Side-chain swaps in a minibinder against PyrR

This site on the bacterial bifunctional protein PyrR posed a mixed chemical problem. Exposed nonpolar side chains and stretches of open backbone lay beside both basic and acidic groups, so a binder had to cover a greasy surface without stranding the polar groups around it. All structures and changes in binding described here were predicted by computation, and none was measured in an experiment.

Target sequence: MTELPITPKDINEILNNLTSMLLETIQKWEDIVFIGIRSGGVLVAKKVVDLLEEKTGKTLLLGALDIALYRDDLSKMRFYPEVRSTDIPFSVDGKIVILVDDVINTGRSVRAAIDHIVDLGRPMRIYLMVLFDRGGREFPIQADYVGKQVELSDEKIIKIEASENSGSAFDVIISEVDR

Starting minibinder, 70 residues: PFRFLSRARSPEELRRMIEEQAERGEHSEAYRRALELFDRLVERFGGRSDDEAPFFLARPVRYFLEQEVQ

The predicted pose of the binder on its target:
């Protein structure tokens, strides 16, 4: 297991910068909802929303989205219980959705998430926020808010996991692709 | 003021916390209406994801309560 030179202090700085970008660009928080893509995107979204609430004094709506139901092999989903489900207890109609993921690579996860959100209702707009952009796009998809661009070889995987430590909301893990 | 609701560890605990406030707490009428909202949200949205459901359910309730007591 190999970690980037990304410390808990670096993670907090990146999250604060993302939060500042949102504060600079969003004027009406009443129109905003957050949806994190499970699992890493939800971890990022939780922390960003907490920081925003501290700074704005307003309660913000946050949901979670599982993209497994929007894969090509939907016929098999009925025979395998979902381990994690979509939790979006609010309407997206007329809202500006901040879609959150931990890492963008090909853009396939984001495309699937957008399809899911559009099935839920009619948002006014969807913006994309990611903690890390590792490149490797297969779709014309780019995040509107990027925490950090990272350069990783094709045999590396970067992901976010919940942290057991109180000093950071999550850990950044870099590992080798399984062969 | 309503952030304590996000400490709930299950939908059942969250419901109990809302009920307690509706019975004897400050803003009891707002909490009674919030309890009705909570039950509708659980019925419509919240039945399939138990481990984090109270976290996502608490925020719409907090939002509602903030509007009611403005």
């Amino acid at each position: 297991m190999t970690e980037l030179p990304i410390t808990p202090k670096d993670i907090n700085e990146i999250l604060n910068n993302l939060t500042s970008m949102l504060l600079e660009t969003i004027q009406k928080w009443e129109d905003i909802v957050f949806i994190g893509i499970r699992s890493g995107g939800v971890l990022v979204a939780k922390k960003v929303v907490d920081l925003l609430e501290e700074k704005t004094g307003k309660t913000l709506l946050l949901g979670a989205l599982d993209i497994a139901l929007y894969r090509d092999d939907l016929s098999k989903m009925r025979f395998y219980p979902e381990v994690r489900s979509t939790d979006i207890p609010f309407s997206v109609d007329g809202k500006i959705v901040i879609l959150v993921d931990d890492v963008i690579n090909t853009g396939r996860s984001v495309r699937a998430a957008i399809d899911h959100i559009v099935d839920l209702g009619r948002p006014m707009r969807i913006y994309l926020m990611v903690l890390f952009d590792r490149g490797g796009r297969e779709f014309p998809i780019q995040a509107d808010y990027v925490g950090k661009q990272v350069e990783l070889s094709d045999e590396k995987i970067i992901k976010i996991e919940a942290s057991e430590n109180s000093g950071s909301a999550f850990d950044v893990i870099i590992s080798e692709v399984d062969r | 003021p309503f952030r304590f609701l996000s400490r709930a560890r299950s939908p059942e605990e969250l419901r109990r916390m809302i009920e307690e406030q509706a019975e004897r707490g400050e803003h009891s009428e707002a909490y009674r209406r919030a309890l009705e909202l909570f039950d509708r949200l659980v019925e419509r949205f919240g039945g399939r994801s138990d481990d984090e459901a109270p976290f996502f359910l608490a925020r719409p309730v907090r939002y509602f309560l903030e509007q009611e007591v403005q």

The starting binder met the target mainly through helix 4. Its F55, F56, P60 and Y63 covered a surface that included target L61, L62 and P89, while its E52, R59, R62 and E66 made salt bridges or hydrogen bonds. From helix 3, binder F45 reached target P89. Each design was made from, and compared with, the parent sequence, meaning the best one found up to that point. All swaps were in the binder.

Design 1. With F56K in helix 4, predicted affinity fell, and the swap was dropped. The phenylalanine had rested on target L62, G63, A64, D87 and P89, whereas the lysine variant could not be placed reliably on the target. Glycine and alanine leave a shallow surface that a flat ring can cover, and a flexible, charged side chain was probably a poor substitute there.

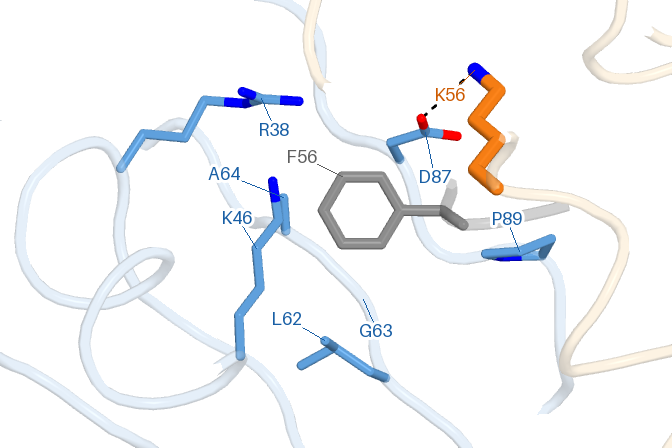
Binder swap F56K, with the old side chain in gray, the new one in orange, and target residues including L62, G63, A64, D87 and P89 in blue. Only one of the repeated predictions is pictured each time, with dashes for its possible hydrogen bonds; the text goes by what most predictions agree on, which may be fewer bonds.

Design 2. R59I and R62H were made together in helix 4, and predicted affinity fell sharply. Binder R59 had formed salt bridges with target D50 and E53 and a hydrogen bond to the backbone of target L60. Binder R62 had paired with target E53 and hydrogen-bonded to target T59. The variant had no dependable binding geometry and was set aside. Losing long, positive side chains beside an acidic patch was a plausible cause, although the effects of the two swaps could not be separated.

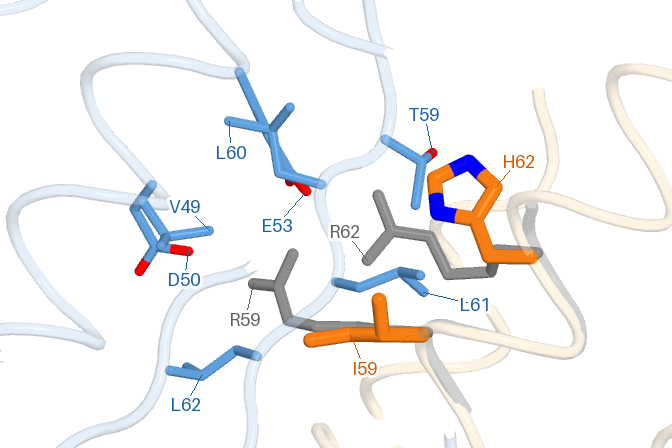
Binder swaps R59I and R62H, laid onto the parent's pose, near target D50, E53, T59 and L60.

Design 3. V69A, near the end of helix 4, left predicted affinity essentially unchanged. Neither valine nor alanine made lasting contact with the target, so trimming this side chain apparently took nothing from the interface. The parent sequence kept V69.

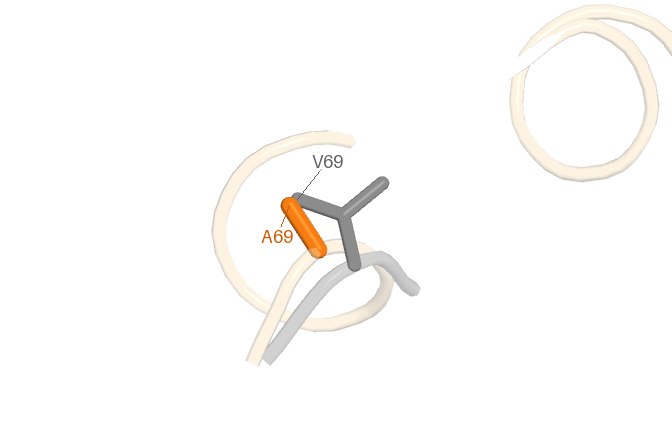
Binder swap V69A, with no target residue close enough to be drawn.

Design 4. Predicted affinity rose with R40E, a charge reversal in helix 3. Neither the arginine nor the glutamate engaged the target consistently, so direct contacts did not explain the gain. A change in the binder's overall charge or in its internal electrostatics may have contributed. R40E was carried forward.

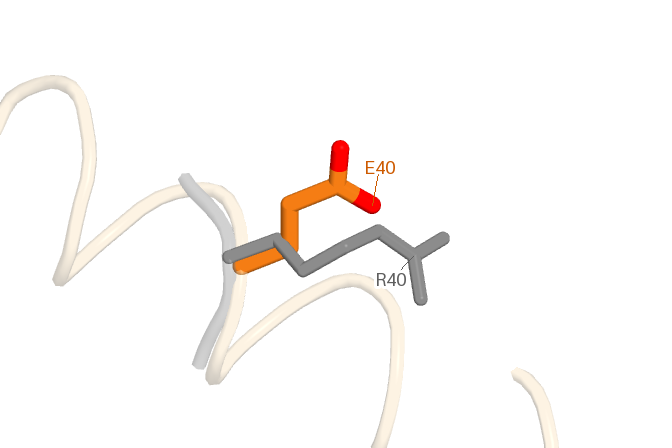
Binder swap R40E, with no target residue within drawing range.

Design 5. The next swap in helix 3 was L41S, and predicted affinity rose. Leucine had only grazed target P89, but serine sat against that proline and hydrogen-bonded to its backbone. Binder R44 also settled onto target P89, F90 and S91. In exchange, binder F56 lost touch with target D87 and P89, and binder R62 gave up its salt bridge to target E53. A small side chain with a hydroxyl probably let helix 3 approach the target loop and satisfy a backbone carbonyl, which leucine cannot do. L41S joined the parent sequence.

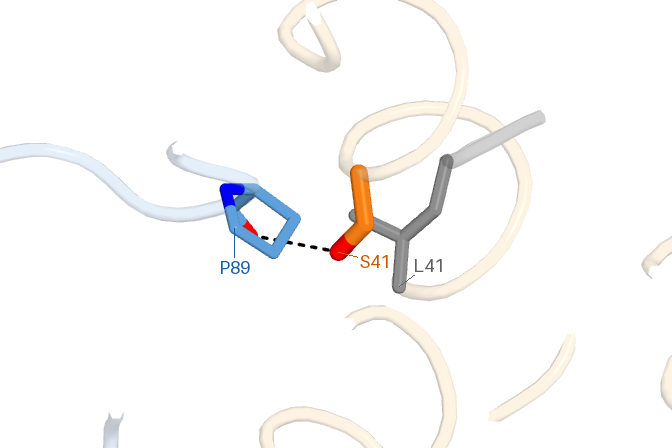
Binder swap L41S beside target P89.

Design 6. When P60A was introduced into helix 4, predicted affinity rose. Proline had touched target L61 and P89, while alanine touched only P89. Elsewhere, binder F45 reached target I88, and binder D50 formed a salt bridge with target R38. A main-chain hydrogen bond to target T86 passed from binder G46 to binder R48. Alanine restores the backbone NH that proline lacks and takes up little room, so it may have eased the helix and let neighboring segments fit better. The swap was kept.

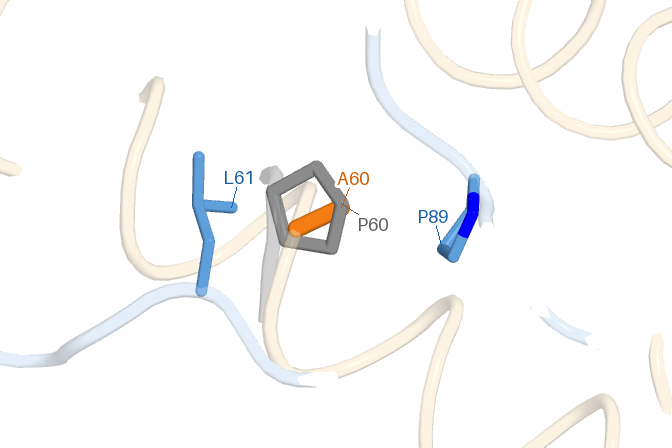
Binder swap P60A with target L61 and P89.

Design 7. F56L in helix 4 brought a steep fall in predicted affinity. In the parent sequence, the ring lay across target L62, G63 and A64 and was again in contact with target D87 and P89. Leucine no longer reached A64 or P89. Binder S41 also lost its hydrogen bond, and binder R44 left target P89 and F90. A salt bridge gained between binder R59 and target D50 did not compensate. Together with design 1, this suggested that the surface needed the breadth of an aromatic ring, beyond simple hydrophobicity. F56 stayed.

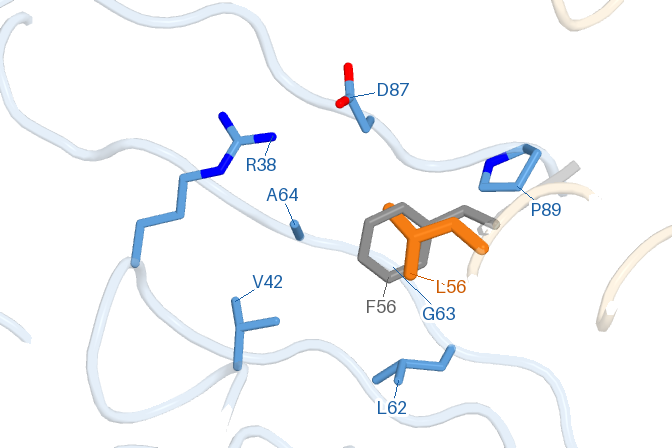
Binder swap F56L among target residues including L62, G63, A64, D87 and P89.

Design 8. On making R44G in helix 3, predicted affinity fell. Arginine had lain along target P89, F90 and S91, and glycine held no stable contact there. The hydrogen bonds from binder S41 to target P89 and from binder R48 to target T86 disappeared too. Since the arginine had formed no salt bridge with the target, its value probably came from its long side chain covering the loop, and glycine may also have loosened the helix. The swap was discarded.

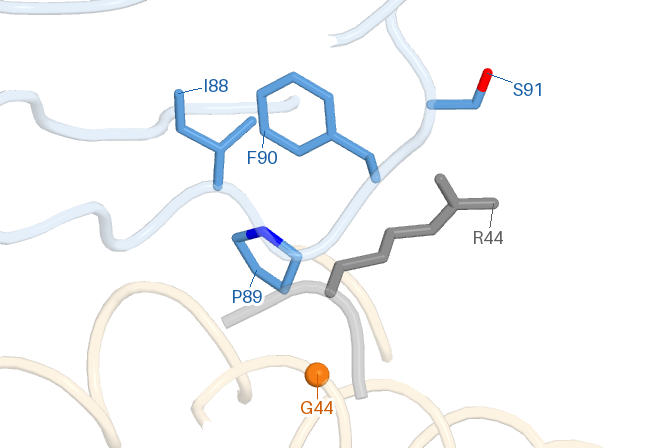
Binder swap R44G next to target I88, P89, F90 and S91.

Design 9. E66D shortened an acidic side chain in helix 4, and predicted affinity fell. Glutamate had leaned on target T59 and hydrogen-bonded to both its side chain and its backbone. Aspartate kept only the side-chain bond, and the binder's loop lost hydrogen bonds to target T86 and D87. With the charge unchanged, reach was the likely difference: the extra methylene seemed necessary to bring the carboxylate to the target backbone. E66 was retained.

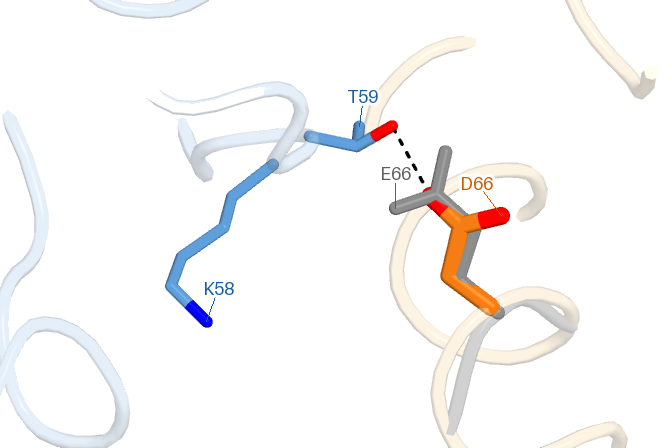
Binder swap E66D near target K58 and T59.

Design 10. Predicted affinity fell a long way with F55R in helix 4. Phenylalanine had nestled against target K46 and L62, but arginine found no steady partner. Binder R44 also came away from target P89, F90 and S91, although binder R59 picked up target D50 and L60. A ring can lie against leucine and the hydrocarbon stem of lysine, whereas arginine probably met repulsion from the lysine's charge. The parent sequence was unchanged.

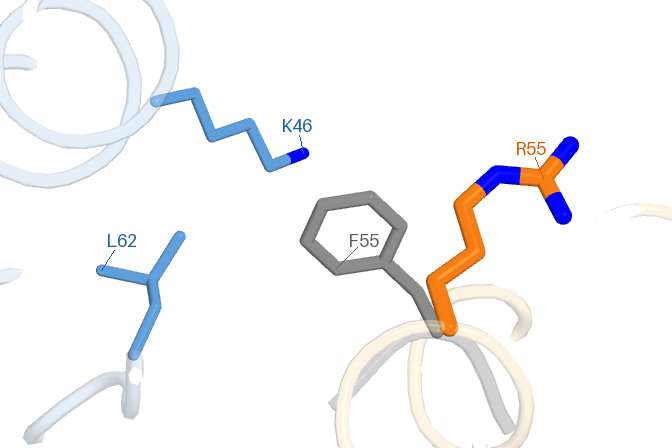
Binder swap F55R with target K46 and L62.

Design 11. E36A and R44S were combined in helix 3, and predicted affinity fell. Binder position 36 had no persistent target contact before or after. At position 44, serine lost the arginine's hold on target P89, F90 and S91. This agreed with design 8 in suggesting that a short residue could not span the gap to the loop, though a contribution from E36A could not be excluded. Neither swap was kept.

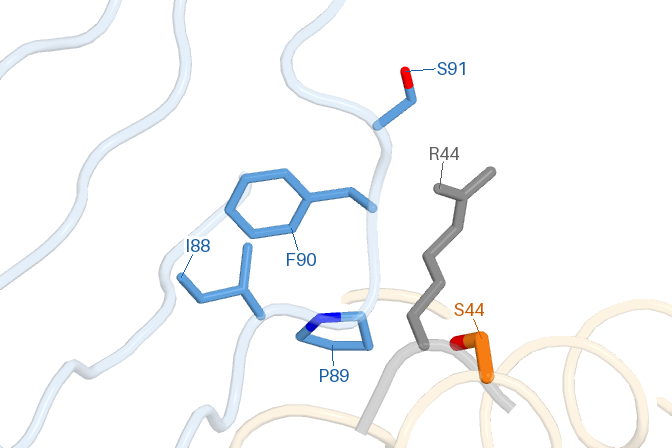
Binder swap R44S beside target I88, P89, F90 and S91.

Design 12. A60L enlarged a side chain in helix 4, and the result was a fall in predicted affinity. Leucine added target L61 to the alanine's contact with target P89, and binder R62 regained its salt bridge to target E53. However, binder S41 and R44 no longer rested on target P89, and R44 also left target F90. Proline and leucine had both reached L61 and both fared worse than alanine, so extra bulk here may have held helix 3 away from the target loop. A60 remained.

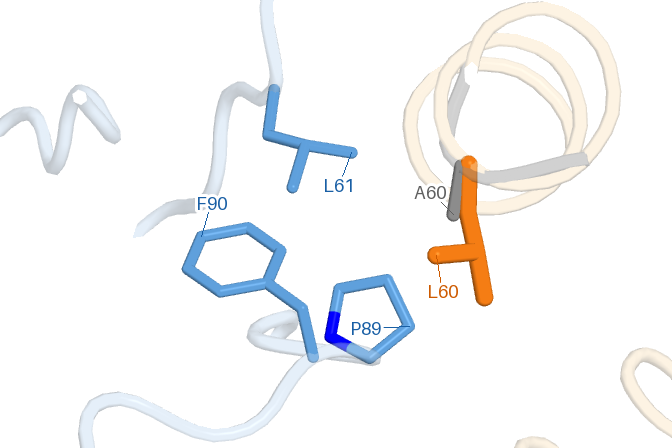
Binder swap A60L near target L61, P89 and F90.

Design 13. After the charge reversal E52R in helix 4, predicted affinity fell heavily. Glutamate had formed salt bridges with target R38 and K46, and with arginine no trustworthy arrangement of the complex emerged. Putting a positive group beside these basic residues presumably turned attraction into repulsion. The swap was rejected.

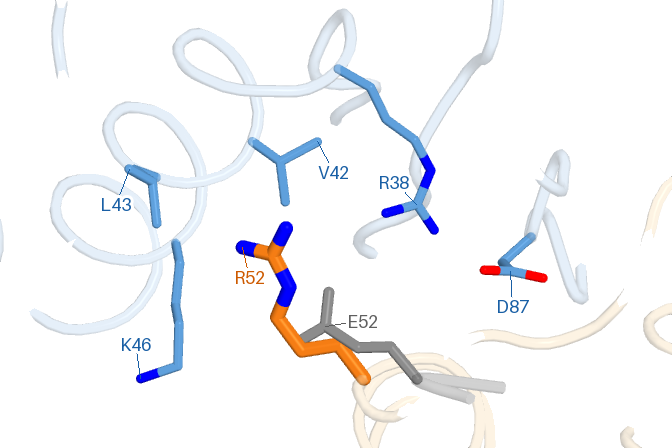
Binder swap E52R with target R38, V42, L43, K46 and D87.

Design 14. S41D in helix 3 produced a large fall in predicted affinity. Serine had hydrogen-bonded to the backbone of target P89, while aspartate only brushed that residue. Binder R44 slipped off target P89 and F90, and binder R48 lost its main-chain bond to target T86. A proline backbone offers a carbonyl but no NH, and a charged aspartate has no hydrogen to donate to it. Serine's advantage over both leucine and aspartate thus pointed to a small, neutral donor, and S41 stayed.

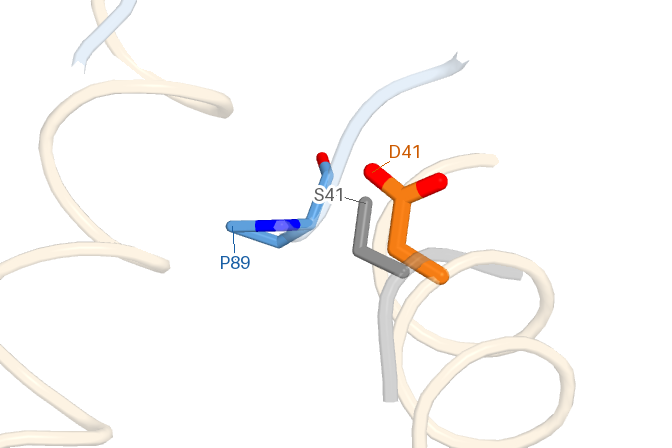
Binder swap S41D next to target P89.

Design 15. F45Y in helix 3 was paired with E52Q in helix 4, and predicted affinity fell. Tyrosine kept the phenylalanine's contacts with target D87 and P89 but lost target I88. Glutamine replaced the salt bridges to target R38 and K46 with a hydrogen bond to R38 alone. The binder's loop also lost hydrogen bonds to target T86 and D87. The missing charge, the added hydroxyl or both could have been responsible, and neither swap was carried forward.

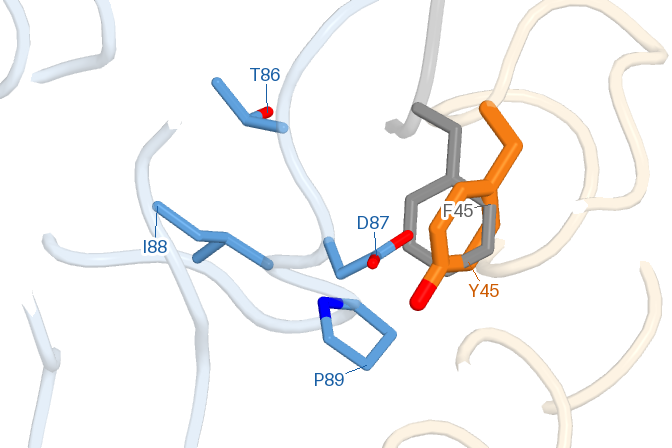
Binder swap F45Y near target T86, D87, I88 and P89.

Design 16. With E52N alone, predicted affinity fell sharply. Asparagine hydrogen-bonded to target K46 but could not reproduce the glutamate's ion pairs with target R38 and K46. Farther off, binder S41 and R44 lost their grip on target P89. Every design lacking E52 had fared worse than its parent, which suggested that this basic patch called for a negative charge and that a neutral hydrogen bond was not enough. Glutamate was retained.

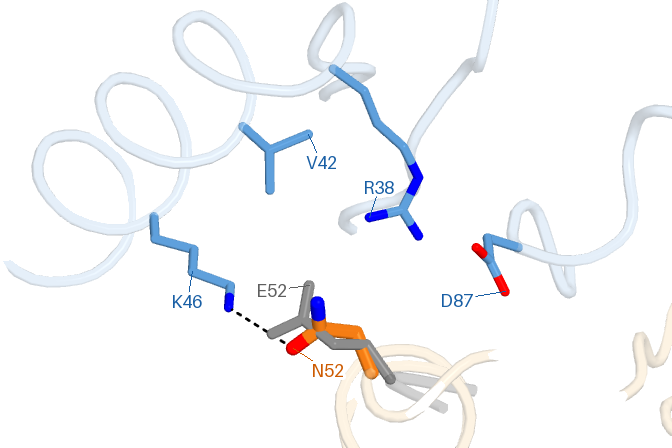
Binder swap E52N with target R38, V42, K46 and D87.

Design 17. F45L in helix 3 and R48N in the following loop were made together, and predicted affinity rose. Leucine covered target D87, I88 and P89, as phenylalanine had. Asparagine preserved the main-chain hydrogen bond to target T86 and added contact with target S85, while binder A60 lost contact with target P89. The smaller residues may have fitted this stretch more closely, or removing a positive charge near target R84 may have helped. Neither swap was tested alone, so the gain belonged to the pair, and both were kept.

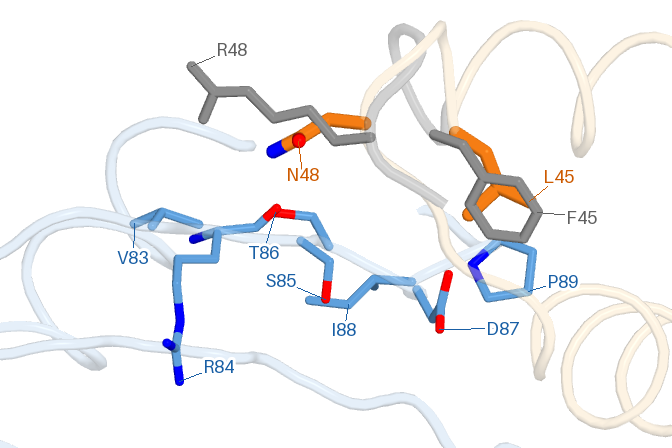
Binder swaps F45L and R48N along the target segment from V83 to P89.

Design 17 was the best overall, carrying R40E, L41S, F45L, R48N and P60A. Its predicted affinity was far above that of the starting binder, and its interface was modelled with confidence.

Final sequence: PFRFLSRARSPEELRRMIEEQAERGEHSEAYRRALELFDESVERLGGNSDDEAPFFLARAVRYFLEQEVQ

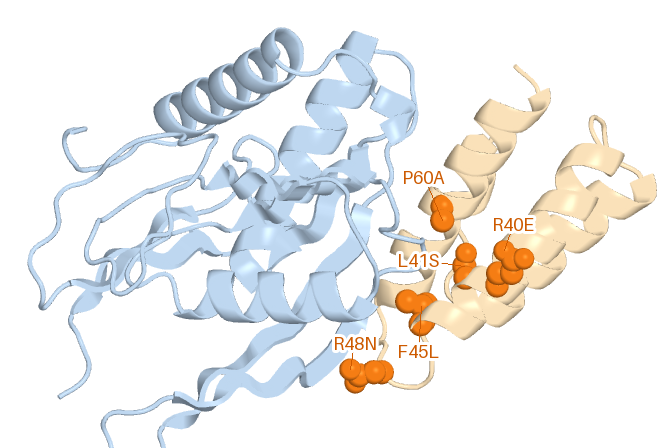
The whole final complex, with the target in pale blue, the binder in pale orange, and side chains that differ from the start as orange spheres.

For this target, the predictions favored a helix 4 with an aromatic center and matched charges on either side. Binder F55 and F56 covered the surface around target L62, and binder E52 supplied the negative charge for target R38 and K46. Binder R59 and R62, tested only as a pair, bonded to target E53, L60 and T59, while binder position 66 needed the length of glutamate to reach the T59 backbone. Binder Y63 also lay on target T59 and L61 but was never varied.

Along target S85 to S91, the predictions favored a close fit: a small hydrogen-bond donor at binder position 41, a long side chain at 44, leucine at 45 together with asparagine at 48, and a compact alanine at 60. Glutamate at 40 was favored without any clear contact. The models disfavored replacing the central phenylalanines with positive residues, shrinking 56 to leucine, neutralizing or reversing the charge at 52, placing an acid at 41, shortening 44 or 66, and adding bulk at 60.